Nanobody substitutions against a DUF503 domain-containing protein

The target is a DUF503 domain-containing protein from a Bacillota bacterium.

Target sequence: MIGSAVISVRIIGAQSLKEKRGILLSIMRRTRNKFNAAVAEVGSQDLWQRSDIGVAVVSSTVKHAEQQLQQVIKFIEADPLLEVMTLEIDVF

Starting nanobody, numbered sequentially along the chain: QVQLVESGGGLVQPGRSLRLSCAASGYNIRYLTMAWYRQAPGKQRELVASIDSEGEADYADSVKGRFTISRDNGKNTVYLQMNSLKPEDTAVYYCNVYDFKYWGQGTQVTVSS

Modelled complex:
């Protein structure tokens, strides 16, 4: 089973693309280190206060994929520099 | 924009029932564990009930047997049926994705003679 999410975020207080990239690389690296998940920016690359973060997890069951995915989303949502705007979630 | 809108609160006498609703937008709830919380004046917000994607529910001890959480994924909505209400159930009730930090305005429930 593959759990996937696209998490659209606003980056609070970013004043340049360089600053945005630093914030995003930090959260994506921490997410990859904490979870067995693929993580990348998949949209809004040219906007300094927005990003679309793509996440994928692999599990033997739908329930475990959902649980892992919700924990990854919670981890990103808890970052004080990010505000989650929308979530698109699928499990295959 | 992710949004959760709670409704269905009111003033009721002890022993009566209320049904709360939580309509979600900006995401689907199908794959998520959803929860109801409450906060009385001067107290910390506490978990009341949760329901996972398969419909399995868990309850705080103080509401077991009186409250029932449910979900309708087709309407992207979570419900809390509150029976045998007591004055100590008086609080603002909030729904959320379990453990998320987003909060709506909530819905006031007041149980008083």
């Amino acid at each position: 089973m593959i759990g996937s999410a696209v998490i659209s975020v606003r980056i609070i207080g970013a004043q340049s693309l360089k600053e945005k990239r630093g914030i995003l690389l930090s959260i994506m690296r921490r997410t990859r280190n904490k979870f067995n998940a693929a993580v990348a920016e998949v949209g809004s690359q040219d906007l300094w206060q927005r990003s679309d973060i793509g996440v994928a997890v692999v599990s033997s069951t739908v329930k475990h994929a959902e649980q892992q995915l919700q924990q990854v989303i919670k981890f990103i949502e808890a970052d004080p520099l990010l505000e989650v705007m929308t979530l698109e979630i699928d499990v295959f | 924009q992710v949004q959760l809108v709670e409704s269905g609160g009111g003033l009721v006498q002890p022993g009566r029932s209320l049904r709360l609703s939580c309509a979600a937008s900006g995401y689907n709830i199908r794959y998520l564990t959803m929860a109801w919380y409450r906060q009385a004046p001067g107290k910390q917000r506490e978990l009341v009930a949760s329901i996972d994607s398969e419909g399995e529910a868990d309850y705080a001890d103080s509401v077991k047997g009186r409250f029932t959480i449910s979900r309708d994924n087709g309407k992207n909505t979570v419900y809390l049926q509150m029976n045998s209400l007591k004055p100590e159930d008086t609080a603002v009730y909030y729904c959320n994705v379990y453990d998320f930090k987003y909060w709506g305005q909530g819905t006031q429930v007041t149980v008083s003679s």

All structures here are computer models, and every effect on binding is predicted from them rather than measured.

With T33S/E54Q/F100T, the modelled interaction gets much weaker than in the starting design, which remains the incumbent. Originally, the binder's Thr33 makes a backbone hydrogen bond to target Gln70, Glu54 forms a salt bridge with target Lys63, and Phe100 rests against target Ile73, Lys74 and Glu77. The variant has no reliable pose, so the lost charge and aromatic ring are only possible explanations.

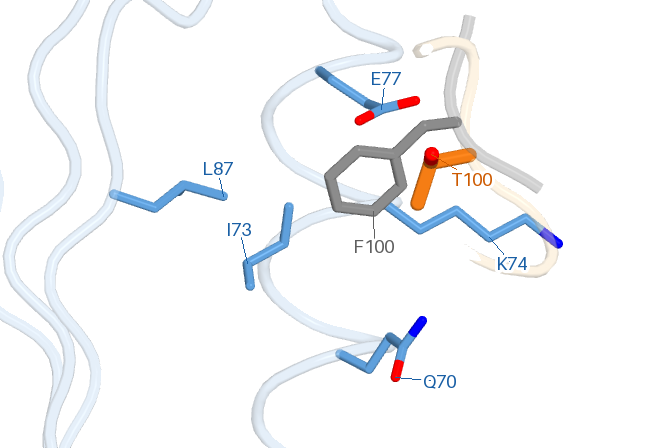
F100T beside target Gln70, Ile73, Lys74, Glu77 and Leu87, with the old side chain gray, the new one orange and target residues blue. Throughout, dashed lines are the polar contacts of just the one model drawn; the text counts only contacts that most of the models share.

Y31H, in CDR1, strengthens the modelled interaction and becomes the incumbent. Like tyrosine, histidine lies against target Glu66, Ile89, Asp90 and Val91, but it also hydrogen-bonds to Glu66. A smaller ring with a nitrogen donor seems to suit this partly acidic patch. The backbone of binder Tyr98 also gains a hydrogen bond to target Gln70.

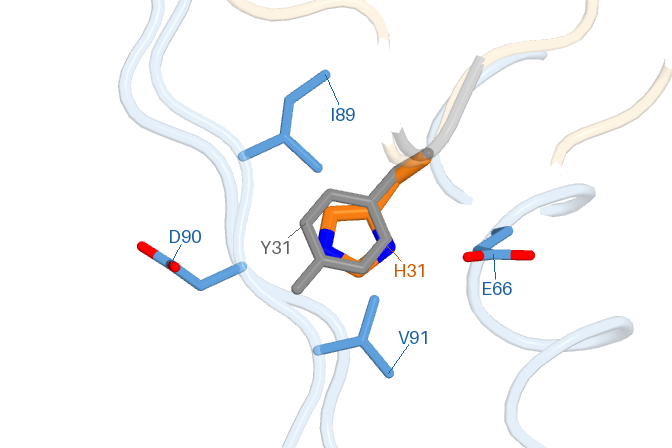
Y31H with target Glu66, Ile89, Asp90 and Val91.

N28R leaves the modelled interaction essentially unchanged and is not kept. Asn28 in CDR1 only grazes target Ile89, and arginine finds no lasting partner.

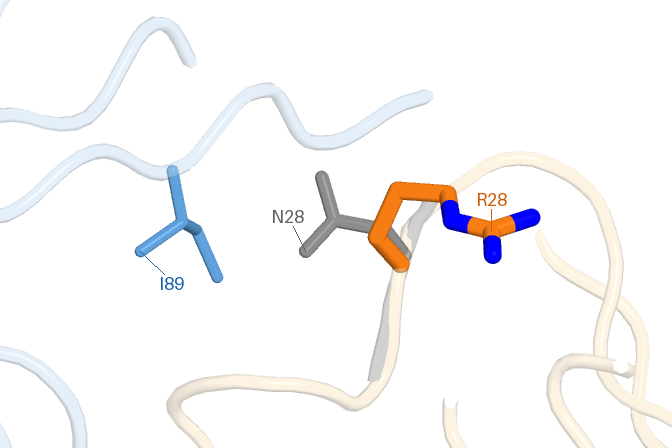
N28R near target Ile89.

The modelled interaction gets stronger with G26S/N28R/D99G, the new incumbent. The binder's Gly26 had a backbone hydrogen bond to target Leu87, whereas Ser26 just brushes Met85, Thr86 and Leu87. Arg28 again has no stable contact, and Gly99 in CDR3 gives up aspartate's salt bridge to target Lys74. Binder Val2 shifts its backbone bond from target Met85 to Val84 and leaves Thr86. These contacts, mostly losses, do not explain the gain.

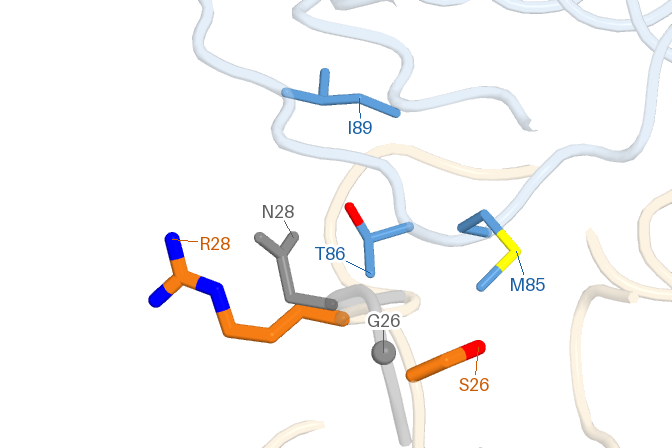
G26S and N28R near target Met85, Thr86 and Ile89.

H31Y/F100S makes the modelled interaction much weaker and is dropped. It removes the histidine that bonds to target Glu66 and the phenyl ring that covers target Ile73, Lys74, Glu77 and Leu87. No dependable pose emerges. Tyrosine has already fared worse than histidine at position 31, but the share of each substitution is unknown.

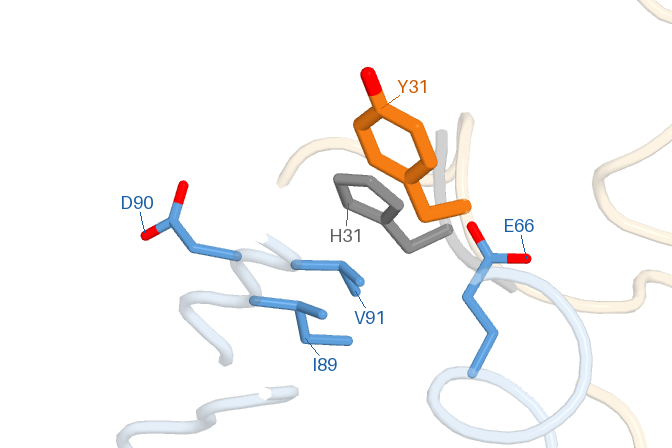
H31Y, laid onto the earlier design's pose, with target Glu66, Ile89, Asp90 and Val91.

For L32H/F100E, the modelled interaction is far weaker, and the incumbent stays. Leu32 in CDR1 had nestled against target Gln70 and Ile89, while Phe100 lay on the target helix bearing Glu77. A polar ring beside Ile89, or a negative charge near Glu77, could be unfavorable, though the variant's pose is too uncertain to tell.

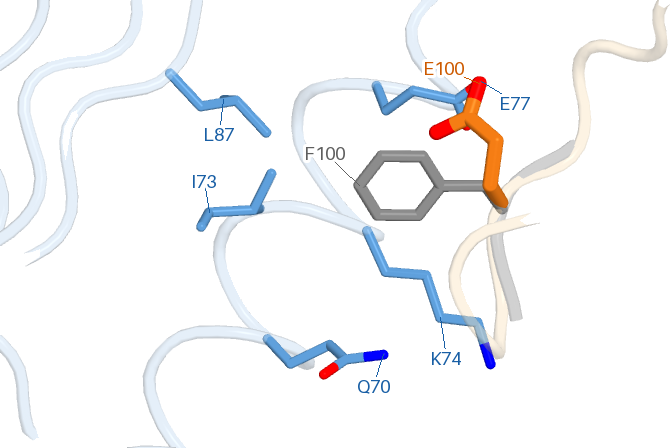
F100E, laid onto the earlier design's pose, with target Gln70, Ile73, Lys74, Glu77 and Leu87.

E56D, in CDR2, makes no appreciable difference to the modelled interaction and is not adopted. Both acids form a salt bridge with target Lys63, so the shorter side chain apparently reaches well enough.

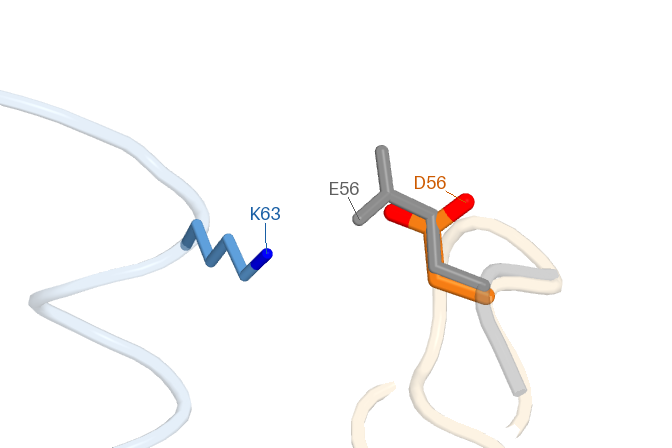
E56D with target Lys63.

With S53G/F100S, the modelled interaction gets much stronger, and this variant takes over as incumbent. Gly53 in CDR2 loses serine's hydrogen bond to target Glu66, while Ser100 in CDR3 trades broad packing for a hydrogen bond to target Glu77. The binder's backbone now bonds to the target strand through Gln1, at Val84 and Met85, and through Ser26, at Leu87. Binder Val2 lets go of target Val84, and binder Val97 eases off target Gln70.

Smaller side chains may let the binder settle against the strand. F100S was also part of a much weaker variant alongside H31Y, so its effect probably depends on context, and neither substitution can take the credit alone.

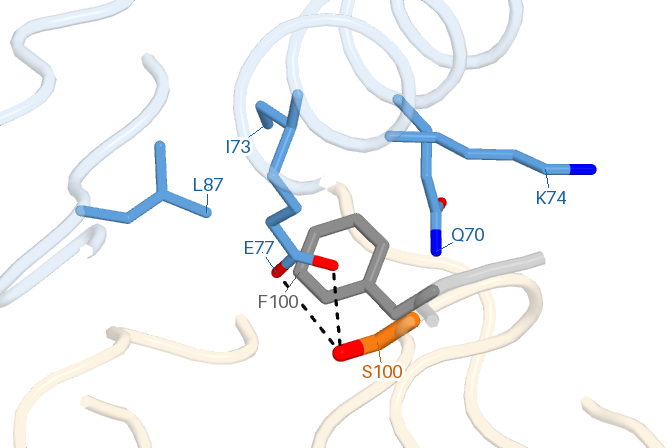
F100S with target Gln70, Ile73, Lys74, Glu77 and Leu87.

S26G/E56D/K101R weakens the modelled interaction and is set aside. Gly26 keeps the backbone bond to target Leu87 but loses serine's packing on Thr86, and Asp56 still pairs with target Lys63. Arg101 retains lysine's contacts with target Glu77 and adds a bond to the backbone of Leu82. Despite that and some new packing elsewhere, binder Gln1 loses its backbone bonds and binder Tyr27 leaves target Thr86, suggesting a looser hold on the strand.

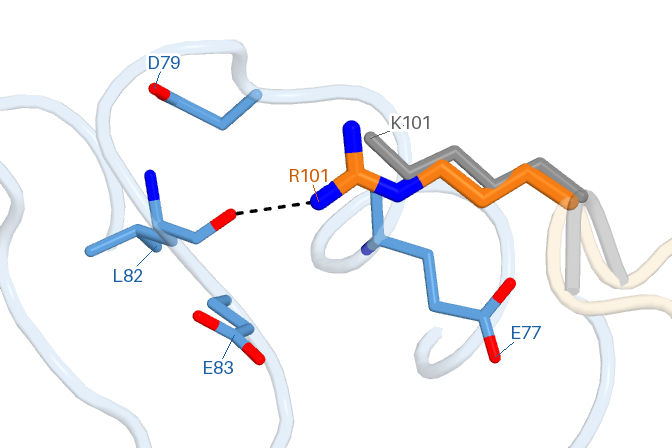
K101R with target Glu77, Asp79, Leu82 and Glu83.

The modelled interaction becomes much weaker with L32W/G53S, which is discarded. In the incumbent, Leu32 fits against target Gln70, Leu87 and Ile89, and Gly53 scarcely meets target Glu66. Tryptophan may be too bulky for leucine's place, but there is no trustworthy pose, and the restored serine could also contribute.

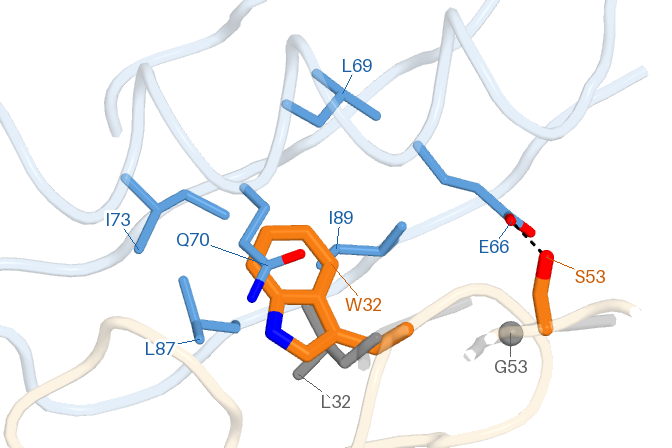
L32W and G53S with target Glu66, Leu69, Gln70, Ile73, Leu87 and Ile89.

L32I/Y102F sharply weakens the modelled interaction, leaving the incumbent in place. Ile32 keeps only Ile89 among leucine's target partners. Phe102 in CDR3 still leans on target Glu77 but lacks the hydroxyl that bonded to the backbone of target Val84. The backbone bonds from binder Gln1 and Ser26 also disappear. Both leucine's shape and tyrosine's hydroxyl may help seat the binder, though this variant cannot separate them.

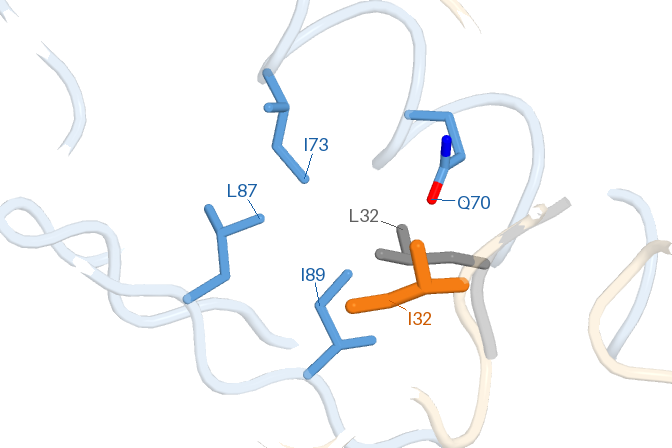
L32I with target Gln70, Ile73, Leu87 and Ile89.

With G53S/E54G, the modelled interaction again gets much weaker, and neither substitution is kept. Ser53 recovers its hydrogen bond to target Glu66. Gly54 removes a like charge near Glu66 but also gives up packing on it and on target Val62. Further away, binder Gln1, Ser26 and Tyr27 lose hydrogen bonds to target Val84, Leu87 and Glu77, respectively. The local gains seem not to offset the wider losses.

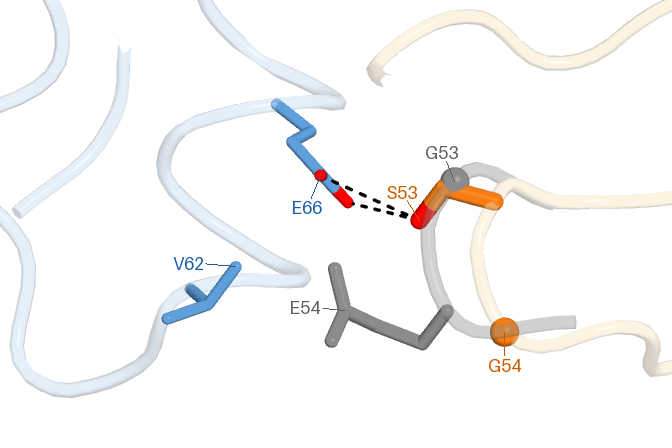
E54G and G53S with target Val62 and Glu66.

Y98H, in CDR3, gives a far weaker modelled interaction and is not carried forward. The backbone bond to target Gln70 survives, yet binder Gln1 loses its bond to target Val84, and binder Glu54 lifts off target Val62 and Glu66. The tyrosine may support the binder's shape, since its direct contact does not explain the drop.

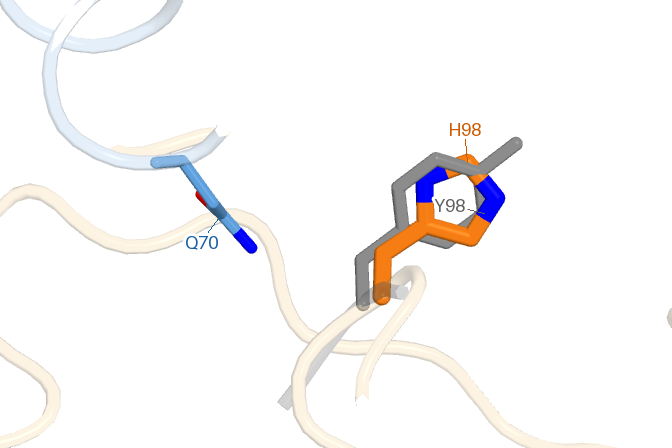
Y98H with target Gln70.

S26P greatly weakens the modelled interaction, so Ser26 stays. Proline still touches target Thr86, but the backbone bond to Leu87 is gone. Binder Arg28 loses its own backbone bond to Leu87, and binder Gln1 now merely rests on target Met85 instead of bonding to the strand. Proline's constrained backbone, which has no amide hydrogen, probably disrupts this pairing.

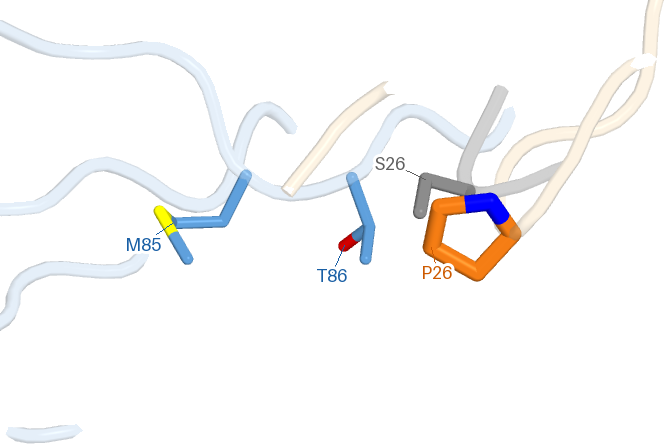
S26P with target Met85 and Thr86.

For S26I/R28N/Y102I, the modelled interaction is much weaker, and the incumbent holds. All these positions touch the target strand: Ser26 and Arg28 bond to the backbone of Leu87 and lie against Thr86 and Glu88, respectively, while Tyr102 bonds to Val84. The variant cannot be placed with confidence, so disturbed strand contacts are only a plausible cause.

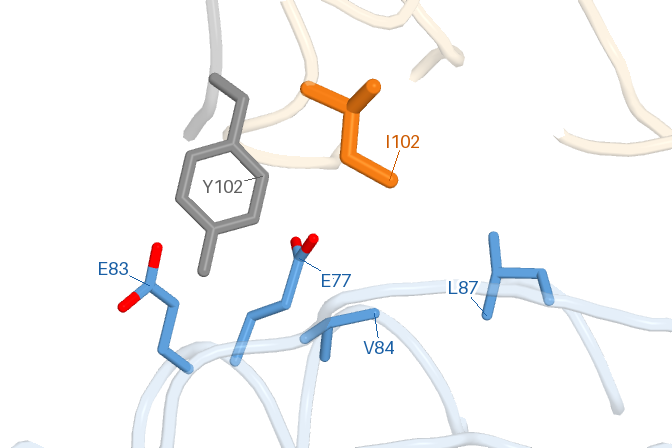
Y102I with target Glu77, Glu83, Val84 and Leu87.

V97I, in CDR3, makes the modelled interaction weaker and is not retained. Valine and isoleucine each make only glancing contact with target Gln70, but binder Gln1 loses its backbone bond to target Val84. The extra bulk may shift the binder, though the local contacts do not show how.

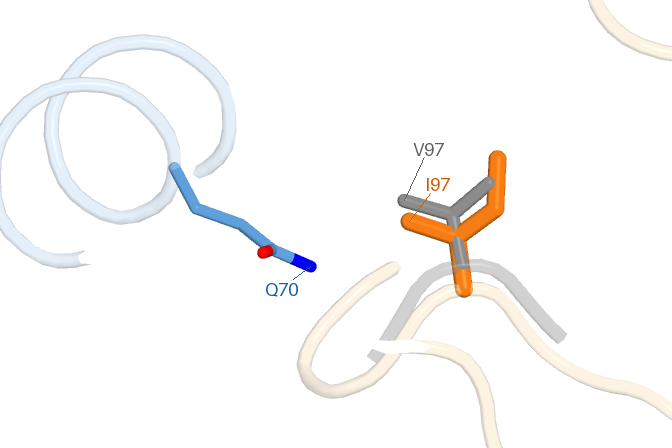
V97I near target Gln70.

The best design overall is therefore the incumbent carrying G26S/N28R/Y31H/S53G/D99G/F100S. It has a confidently predicted interface and a much stronger modelled interaction than the starting nanobody.

Final sequence: QVQLVESGGGLVQPGRSLRLSCAASSYRIRHLTMAWYRQAPGKQRELVASIDGEGEADYADSVKGRFTISRDNGKNTVYLQMNSLKPEDTAVYYCNVYGSKYWGQGTQVTVSS

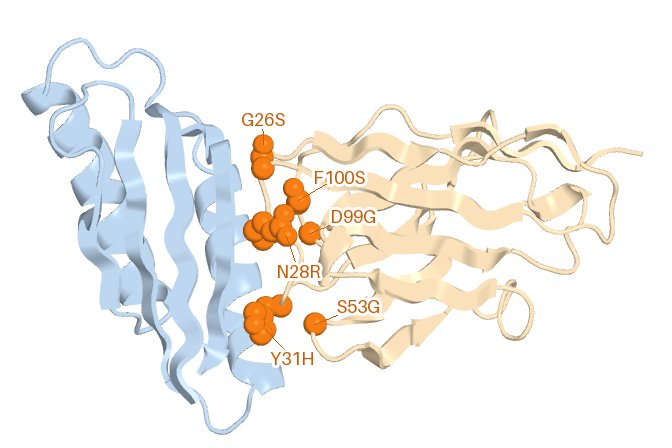
The whole final complex, with the target pale blue, the binder pale orange and side chains that differ from the start as orange spheres.

The predictions favor a binder that grips the target's strand and neighboring helix together. Along the strand, binder Gln1, Ser26 and Arg28 make backbone bonds with target Val84, Met85 and Leu87, supported by the ring of Tyr27 and the hydroxyl of Tyr102. Binder position 31 prefers histidine to tyrosine beside target Glu66, and position 32 does best with leucine against target Gln70, Leu87 and Ile89.

On the helix, target Lys63 is met by acids at binder positions 52 and 56, with either aspartate or glutamate serving at 56. Target Gln70 bonds to the backbone of binder Thr33 and Tyr98, while target Glu77 takes hydrogen bonds from binder Tyr27, Ser100 and Lys101. Small residues at binder positions 53, 99 and 100 are favored in the combinations tried, although none is tested alone.

The clearest substitutions to avoid in the binder are proline at 26, histidine at 98 and isoleucine at 97. Replacing Leu32 or Tyr102, or restoring Ser53, also looks unfavorable, though only alongside other changes. A new local hydrogen bond is not expected to help if it costs the backbone pairing with the target strand.